The target is a biotin/lipoyl-containing protein from Bacilli: TFKTRLKAEPTNREQIGATMSGSVLDVLVKKGDNVKKGDTLMITEAMKMETAIEARFDGEVAHVYVSSVDTISSFDLLIEVTEK

The starting binder is an antibody Fv: VH: QVQLVESGGGVVRPGRSLRLSCAASGFTLSSYKMNWVRQAPGKGLEWVAYIYAFAGLTYYRDSVKGRFTISRDDSKNTLYLQMNSLRTEDTAVYYCARRAGYDDDGHTYGHAMDVWGLGTTVTVSS VL: DIVMTQSPLSLSVTPGEPASISCRSSQSLVMTNGNNLLDWYLQKPGHSPQLLIYLASNRFSGVPDRFSGSGSGTEYTLKISRVEAEDVGVYYCMQGHRVPRTFGQGTKLEIK

The two are predicted to dock like this:
């Protein structure tokens, strides 16, 4: 079954999208967590390369749209962080 | 054929250090995410540490964070656990365990651990 | 951390009879694609753990078909249709949904 994911809006700095197709390895935060710029929010894997997805600014996790081991496509919305 | 063998366990006093080794054979260690799991005498399994394959990223249970370091040497096909500032509650058999990759059809095993080592015993006592 | 609670903690089974072990998690283990990140392991006396079931219901290679897993969300069950002497040991569930990975307390299976 084909599942449609929301895409991150490129001009919305609070939304973080996938840079390429791959999979989520681990989600390290949950809704409501406080994060600091540079904190690792999740780890993804594409073409045998693991990437840490990091907070762009200090904030609070507003939504997490993916789970561990999910398949993801370019620009899929992964996580939303409200800037503090 | 595929095998993990731990070594480096022993009896030490609290506050001392040990380095555990986990030698892999039959597969390339650097291609897999790896775990350390421990089991205190008469107790259940407790996950300790995890290392991702390519990014050098690591994760530790809170009780060992700052004291233990997971690492590997790809040229020796060997995983390590450096254990500093050992405490009596660190007494356990320590296993290394490989995260399964994907099956022949490309389906994930999730984070299941398909290959476990034989275990090495660490005893911390005064 | 996700807490995994097994029951019973011990069970004694007559050879040839079924056994059932349950595992509850403090949070849902469901992936957004519907799979459940729950494994079952057996540790036979004197041995390292071995993988039995992954993603709640899939038997790992070489595991006899008398073992089956089921469940979703926060409740999972491992069943053995006919217990054999080689099945003796301690059974653990483990969640892979979050780090740290966490195990249940274990269920010791013995033969009557």
């Amino acid at each position: 079954t084909f599942k449609t994911r929301l895409k991150a809006e490129p001009t919305n700095r609070e939304q973080i999208g996938a840079t390429m197709s791959g999979s989520v390895l681990d989600v390290l935060v949950k809704k409501g967590d406080n994060v600091k710029k540079g904190d690792t929010l999740m780890i993804t894997e594409a073409m045998k390369m693991e990437t840490a997805i990091e907070a762009r600014f200090d904030g609070e996790v507003a939504h997490v749209y993916v789970s561990s081991v999910d398949t993801i496509s370019s620009f899929d919305l992964l996580i939303e962080v409200t800037e503090k | 054929q595929v095998q993990l063998v731990e070594s480096g366990g022993g009896v030490v006093r609290p506050g001392r250090s040990l380095r555990l080794s986990c030698a892999a054979s039959g597969f390339t260690l650097s291609s897999y995410k790896m775990n350390w799991v421990r089991q205190a005498p008469g107790k259940g399994l407790e996950w300790v540490a995890y290392i991702y394959a390519f990014a050098g990223l690591t994760y530790y249970r809170d009780s060992v964070k700052g004291r233990f370091t997971i690492s590997r040497d790809d040229s020796k096909n060997t995983l390590y656990l450096q254990m500093n500032s050992l405490r009596t509650e660190d007494t356990a058999v320590y296993y290394c365990a490989r995260r399964a990759g994907y099956d022949d059809d490309g389906h994930t095993y999730g984070h299941a651990m398909d290959v476990w080592g034989l275990g090495t015993t660490v005893t911390v006592s005064s | 951390d996700i807490v995994m609670t097994q029951s019973p903690l011990s069970l004694s089974v007559t050879p040839g009879e079924p056994a059932s072990i349950s595992c509850r998690s403090s949070q849902s283990l469901v992936m957004t694609n519907g799979n459940n990140l729950l494994d079952w392991y057996l540790q036979k006396p004197g041995h390292s753990p071995q993988l039995l079931i992954y993603l709640a219901s899939n038997r790992f290679s070489g595991v006899p078909d008398r073992f089956s897993g089921s469940g979703s969300g926060t409740e999972y069950t491992l069943k053995i249709s006919r217990v054999e002497a080689e099945d003796v040991g301690v059974y653990y569930c483990m969640q892979g949904h979050r780090v740290p990975r966490t195990f249940g307390q274990g269920t010791k299976l013995e033969i009557k």

The site runs across several strands and adjoining loops of the target, mixing acidic residues (Asp26, Glu45, Glu50, Asp70) with hydrophobic ones (Leu25, Leu28, Ile43, Val69). VH covers the region around Glu50, VL lies along Ser67 to Asp70, and both reach Asp26. Binder residues are labelled VH or VL, unlabelled residues belong to the target, and numbering is sequential along each chain. All structures and outcomes come from comparing computed models, not from measurement. Each design is compared with the parent, the best design so far.

## VH position 52

VH Tyr52→Thr is predicted to strengthen binding. In CDR-H2, the tyrosine rests against Leu25, Ile43 and Glu50 and hydrogen-bonds to Asp26. Threonine keeps only the Leu25 and Glu50 contacts, but VH Tyr59 now bonds to Asp26 and VH Leu57 reaches Glu50 and Thr51. The smaller residue may let its neighbours settle closer, outweighing hydrogen bonds lost elsewhere. This design becomes the parent.

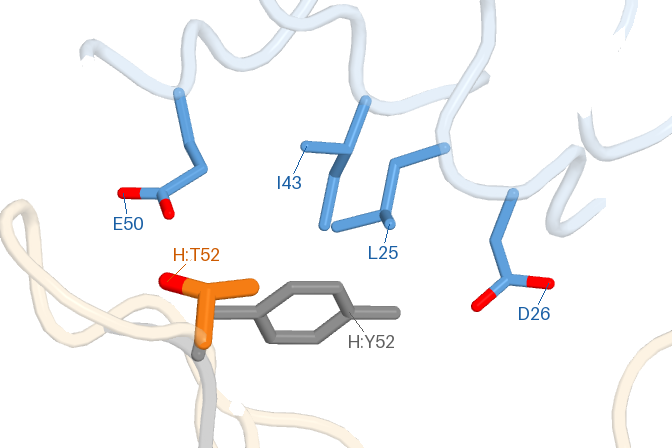
VH Tyr52→Thr, with the old side chain gray, the new one orange, and target Leu25, Asp26, Ile43 and Glu50 blue. These views use one predicted model apiece and draw its polar contacts as dashes; the description keeps to bonds found in a majority of the models.

## VH 102 with VL 32 and 101

VH Tyr102→Phe/VL Thr32→Leu/VL Arg101→Ser greatly underperforms in silico. In the parent, VH Tyr102 hydrogen-bonds to Glu45, VL Thr32 bonds to Arg5 and Asp70, and VL Arg101 forms a salt bridge with Asp26. Each mutation removes an interacting polar group, but the complex cannot be modelled reliably and their effects cannot be separated.

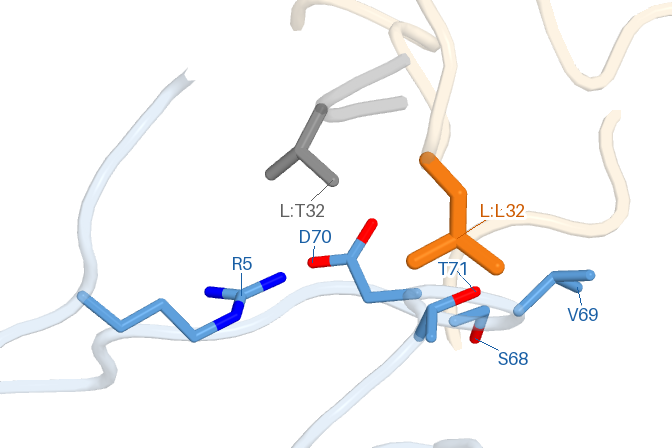
VL Thr32→Leu laid onto the parent's pose, near target Arg5 and Ser68 to Thr71.

## VL position 30

Predicted affinity is lower with VL Val30→Leu. Neither side chain makes a lasting target contact from this CDR-L1 position. VH Leu57 and VH Tyr59 lose contacts, but nothing local explains the result.

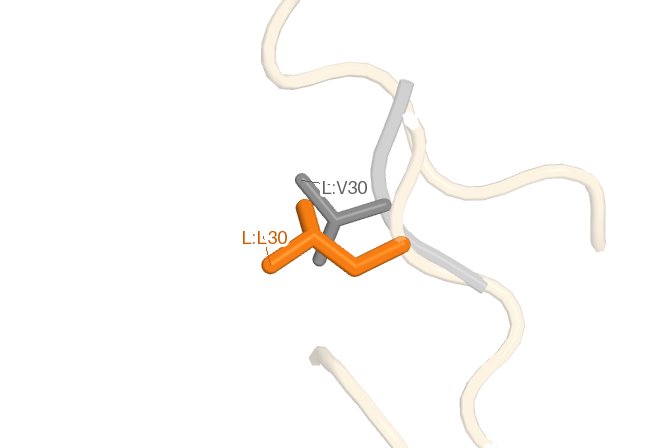
VL Val30→Leu, with no target residue close enough to draw.

## VH 57 and 111 with VL 32

VH Leu57→Val/VH His111→Asn/VL Thr32→Ser is predicted to weaken binding sharply. The parent uses VH Leu57 to cover Ile43 and Glu50 to Ala52, VH His111 to bond to Asp26 and the Leu25 backbone, and VL Thr32 to hold Arg5 and Asp70. Shrinking all three may loosen several patches at once, although no dependable structure emerges to show this.

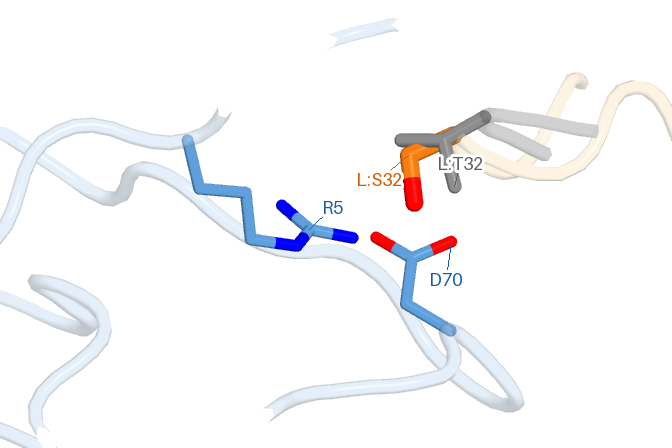
VL Thr32→Ser laid onto the parent's pose, beside target Arg5 and Asp70.

## VH 50 and 54 with VL 32

VH Tyr50→Leu/VH Phe54→Pro/VL Thr32→Leu is predicted to destabilize the complex severely. VH Tyr50 only grazes the target, whereas VH Phe54 lies against Lys48 and bonds to Glu50 through its backbone. Proline lacks a backbone NH, and leucine lacks the hydroxyl of VL Thr32. Either loss could matter, but the binder's placement is too uncertain to tell.

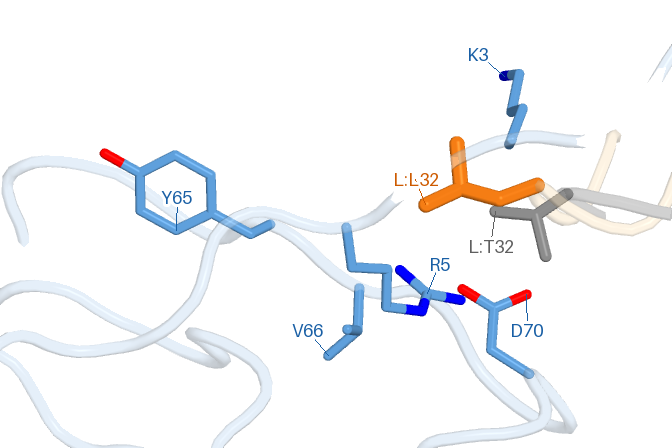
VL Thr32→Leu laid onto the parent's pose, near target Lys3, Arg5, Tyr65, Val66 and Asp70.

## VH position 57

VH Leu57→Phe underperforms in silico. The ring touches the same residues as leucine, but the binder shifts, breaking the bonds from VH Tyr59 to Asp26 and VH Tyr102 to Glu45. The extra bulk seems to fit only at the expense of other contacts.

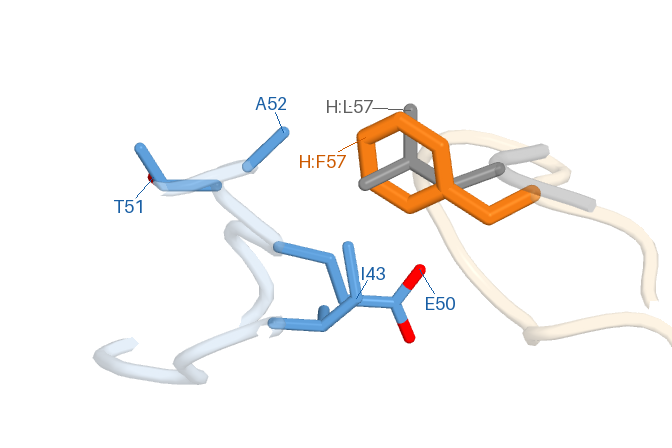
VH Leu57→Phe beside target Ile43, Glu50, Thr51 and Ala52.

## VH position 55

With VH Ala55→Lys, predicted affinity is much lower. Both residues touch Glu50 and bond to it through the backbone, and lysine gains no salt bridge despite its charge. Nearby, VH Leu57 leaves Thr51 and Ala52, and VH Tyr59 loses its Asp26 bond. The long side chain may disturb CDR-H2, though these changes hardly explain so large a penalty.

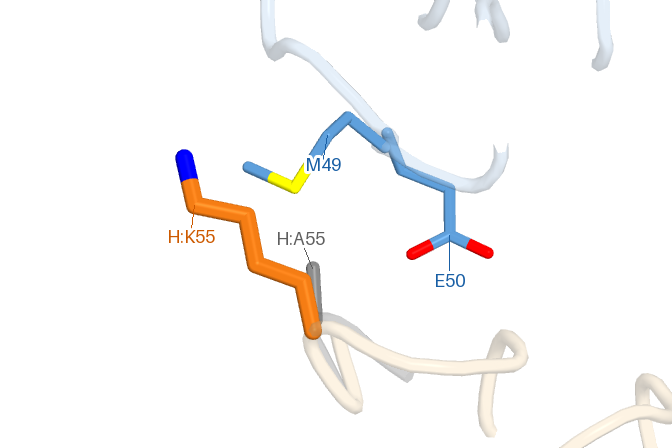
VH Ala55→Lys beside target Met49 and Glu50.

## VH positions 33, 52 and 111

VH Lys33→Asn/VH Thr52→Tyr/VH His111→Asn is predicted to diminish binding greatly, and yields no trustworthy model. Neutral asparagine cannot replace the salt bridges from VH Lys33 to Glu45 and Glu50, and may miss the partners of VH His111. Since the starting design docks with VH Tyr52, that reversion alone is unlikely to be responsible.

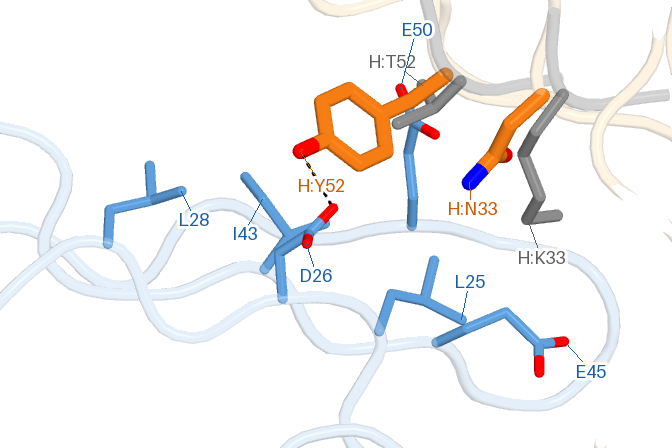
VH Thr52→Tyr and VH Lys33→Asn among target Leu25, Asp26, Leu28, Ile43, Glu45 and Glu50.

## VH position 59

VH Tyr59→His is predicted to weaken binding. The shorter ring still meets Leu28 and Ile43 but no longer reaches Asp26. VH Tyr50 and VH Lys33 engage that aspartate instead, and the lysine abandons Glu45 and Glu50, apparently a poor exchange.

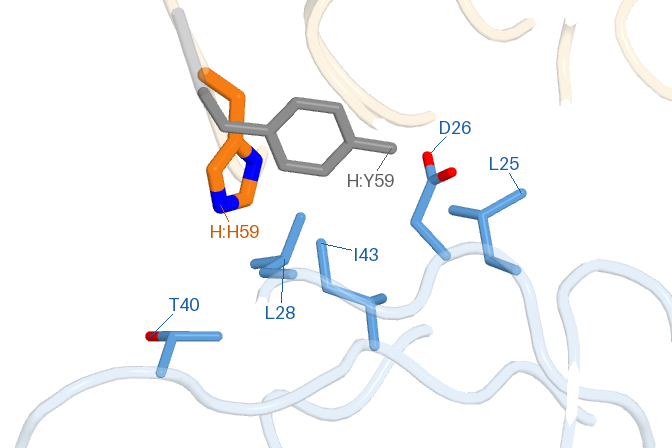
VH Tyr59→His near target Leu25, Asp26, Leu28 and Ile43.

## VL position 31

VL Met31→Thr is predicted to boost binding substantially. Methionine offers only a nonpolar contact with Val69, while threonine sits against Ser67 and hydrogen-bonds to Asp70. Bonds also form from VH Thr52 to Glu50 and VH His111 to Ser68, although some VL backbone bonds disappear. A short polar side chain probably suits this polar stretch better. The mutation is carried forward.

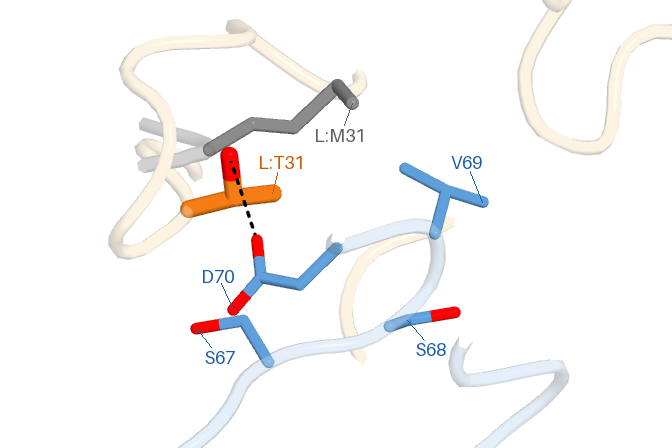
VL Met31→Thr beside target Ser67, Ser68, Val69 and Asp70.

## VH 53 with VL 31 and 99

VH Ala53→His/VL Thr31→Asn/VL Val99→Leu outperforms the parent in silico. VH His53 keeps alanine's backbone bond to Glu50 and adds side-chain bonds to Glu50 and the Lys48 backbone. VL Asn31 retains the Asp70 bond, and its amide also reaches the backbone of Ser68 and Val69. VL Leu99 stays against Asp26 but loses Leu28. The richer hydrogen bonding plausibly explains the gain, though no single mutation can be credited. All three enter the parent.

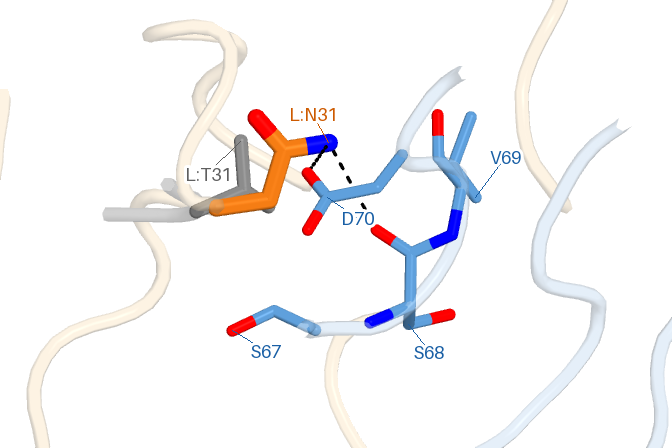
VL Thr31→Asn beside target Ser67, Ser68, Val69 and Asp70.

## VH position 50

VH Tyr50→Trp leaves predicted affinity essentially unchanged. Tyrosine brushes Leu25 and Asp26, and tryptophan skims only Asp26, so neither ring appears to contribute much directly. The parent keeps tyrosine.

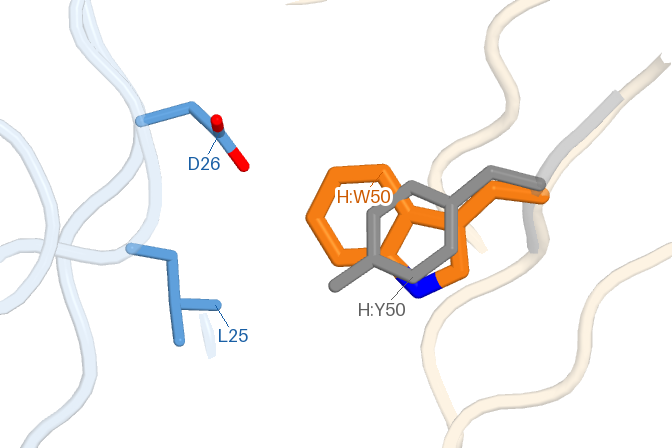
VH Tyr50→Trp near target Leu25 and Asp26.

## VL position 101

Predicted affinity is far lower after VL Arg101→Asn. The CDR-L3 arginine pairs with Asp26, whereas the shorter, neutral asparagine makes no persistent contact. VH Tyr50 picks up a bond to Asp26, but VH His53, VH Leu57 and VH His111 all lose contacts. A neutral hydrogen bond seems a poor substitute for this salt bridge.

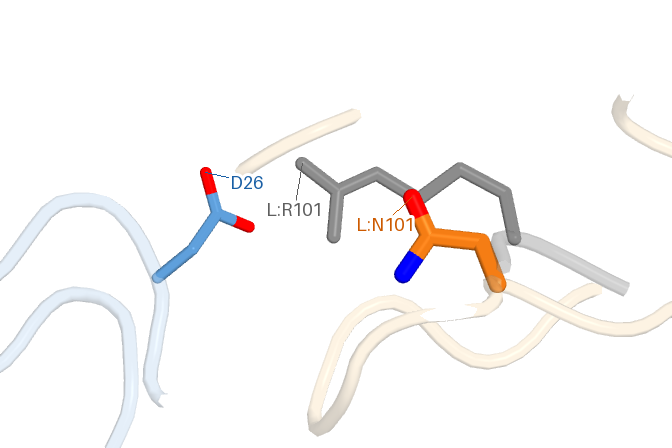
VL Arg101→Asn near target Asp26.

## VH position 57 again

VH Leu57→Gly is predicted to destabilize the complex. Glycine gives up the packing against Ile43, and VH His53, VH Phe54 and VH Ala55 each lose a bond to Glu50. Together with the phenylalanine result, this suggests that a medium-sized hydrophobic residue best seats CDR-H2.

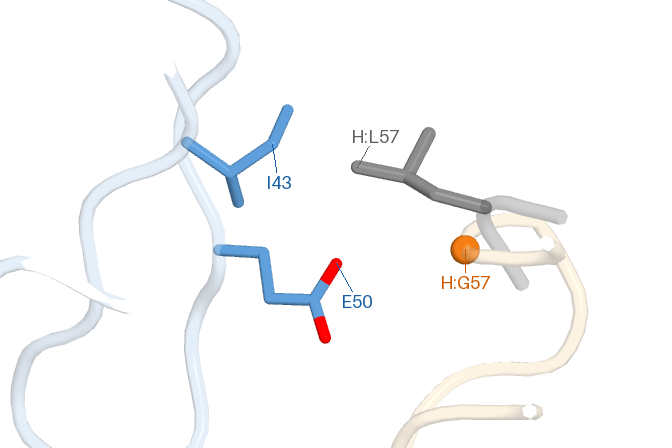
VH Leu57→Gly near target Ile43 and Glu50.

## VH position 111

In silico, VH His111→Tyr underperforms by a wide margin. This CDR-H3 residue keeps its bond to the Leu25 backbone, but trades Leu25 packing and a Ser68 bond for Val69 packing and an Asp26 bond. VH His53 and VL Asn31 also lose hydrogen bonds. The longer ring may unsettle both flanks of the interface despite its new contacts.

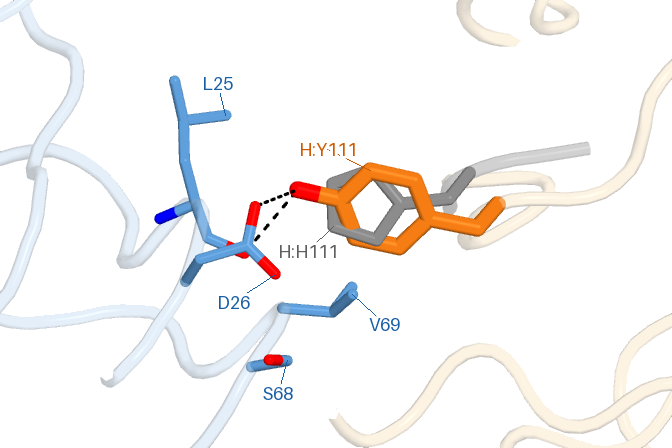
VH His111→Tyr among target Leu25, Asp26, Ser68 and Val69.

## VH position 55 again

VH Ala55→Asn performs about as well as the parent in silico. Asparagine preserves the existing bond to Glu50 and adds one to that residue's backbone. The cost of stripping water from the amide may offset the addition, and alanine stays.

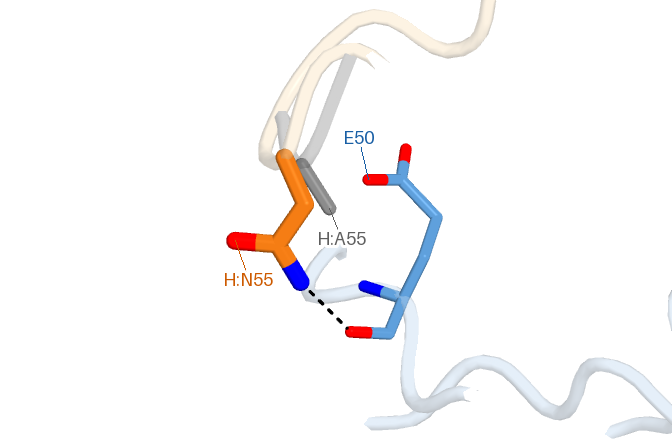
VH Ala55→Asn beside target Glu50.

## VH 53 with VL 37 and 101

VH His53→Tyr/VL Leu37→Ser/VL Arg101→Asn is predicted to diminish binding drastically. The mutations replace the histidine bonded to Lys48 and Glu50, the leucine covering Ser68 and Val69, and the arginine paired with Asp26. The resulting geometry is unresolved. Because the arginine mutation is very costly alone, the other two cannot be judged.

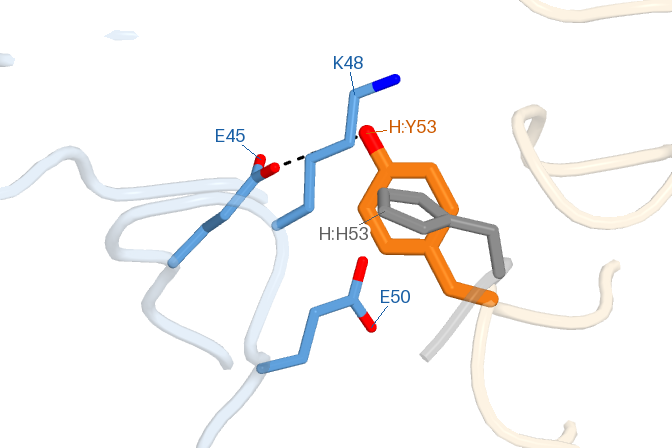
VH His53→Tyr near target Glu45, Lys48 and Glu50.

## The resulting design

The best design carries VH Tyr52→Thr/VH Ala53→His/VL Met31→Asn/VL Val99→Leu. Its interface is modelled with confidence, and its predicted affinity is far higher than that of the starting design.

Its sequence is: VH: QVQLVESGGGVVRPGRSLRLSCAASGFTLSSYKMNWVRQAPGKGLEWVAYITHFAGLTYYRDSVKGRFTISRDDSKNTLYLQMNSLRTEDTAVYYCARRAGYDDDGHTYGHAMDVWGLGTTVTVSS VL: DIVMTQSPLSLSVTPGEPASISCRSSQSLVNTNGNNLLDWYLQKPGHSPQLLIYLASNRFSGVPDRFSGSGSGTEYTLKISRVEAEDVGVYYCMQGHRLPRTFGQGTKLEIK

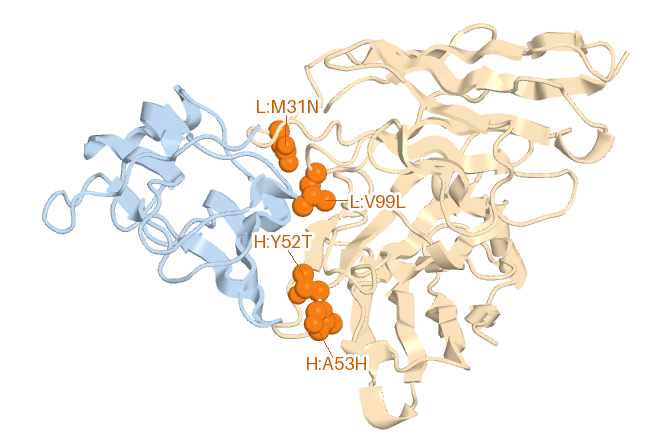
The final complex, with the target pale blue, the binder pale orange and side chains that differ from the start as orange spheres.

The predictions favor positive partners for the target's central acidic residues: arginine at VL 101 for Asp26 and, on less direct evidence, lysine at VH 33 for Glu45 and Glu50. Around Glu50, they favor a CDR-H2 that offers backbone bonds from VH 53 to 55, with compact threonine at VH 52, a hydrogen-bonding histidine accommodated at VH 53, and a small neutral residue at VH 55. Leucine at VH 57 and tyrosine at VH 59 cover the patch formed by Ile43 and Leu28, while histidine at VH 111 links Leu25 and Ser68. Along Ser67 to Asp70, the models prefer short polar side chains, with asparagine or threonine at VL 31 beside threonine at VL 32.

The changes to avoid are removing the salt bridges, enlarging VH 52, VH 57, VH 111 or VL 30, shortening VH 57 or VH 59, and placing lysine at VH 55. A new contact is not expected to help if making it pulls the rest of the interface out of place.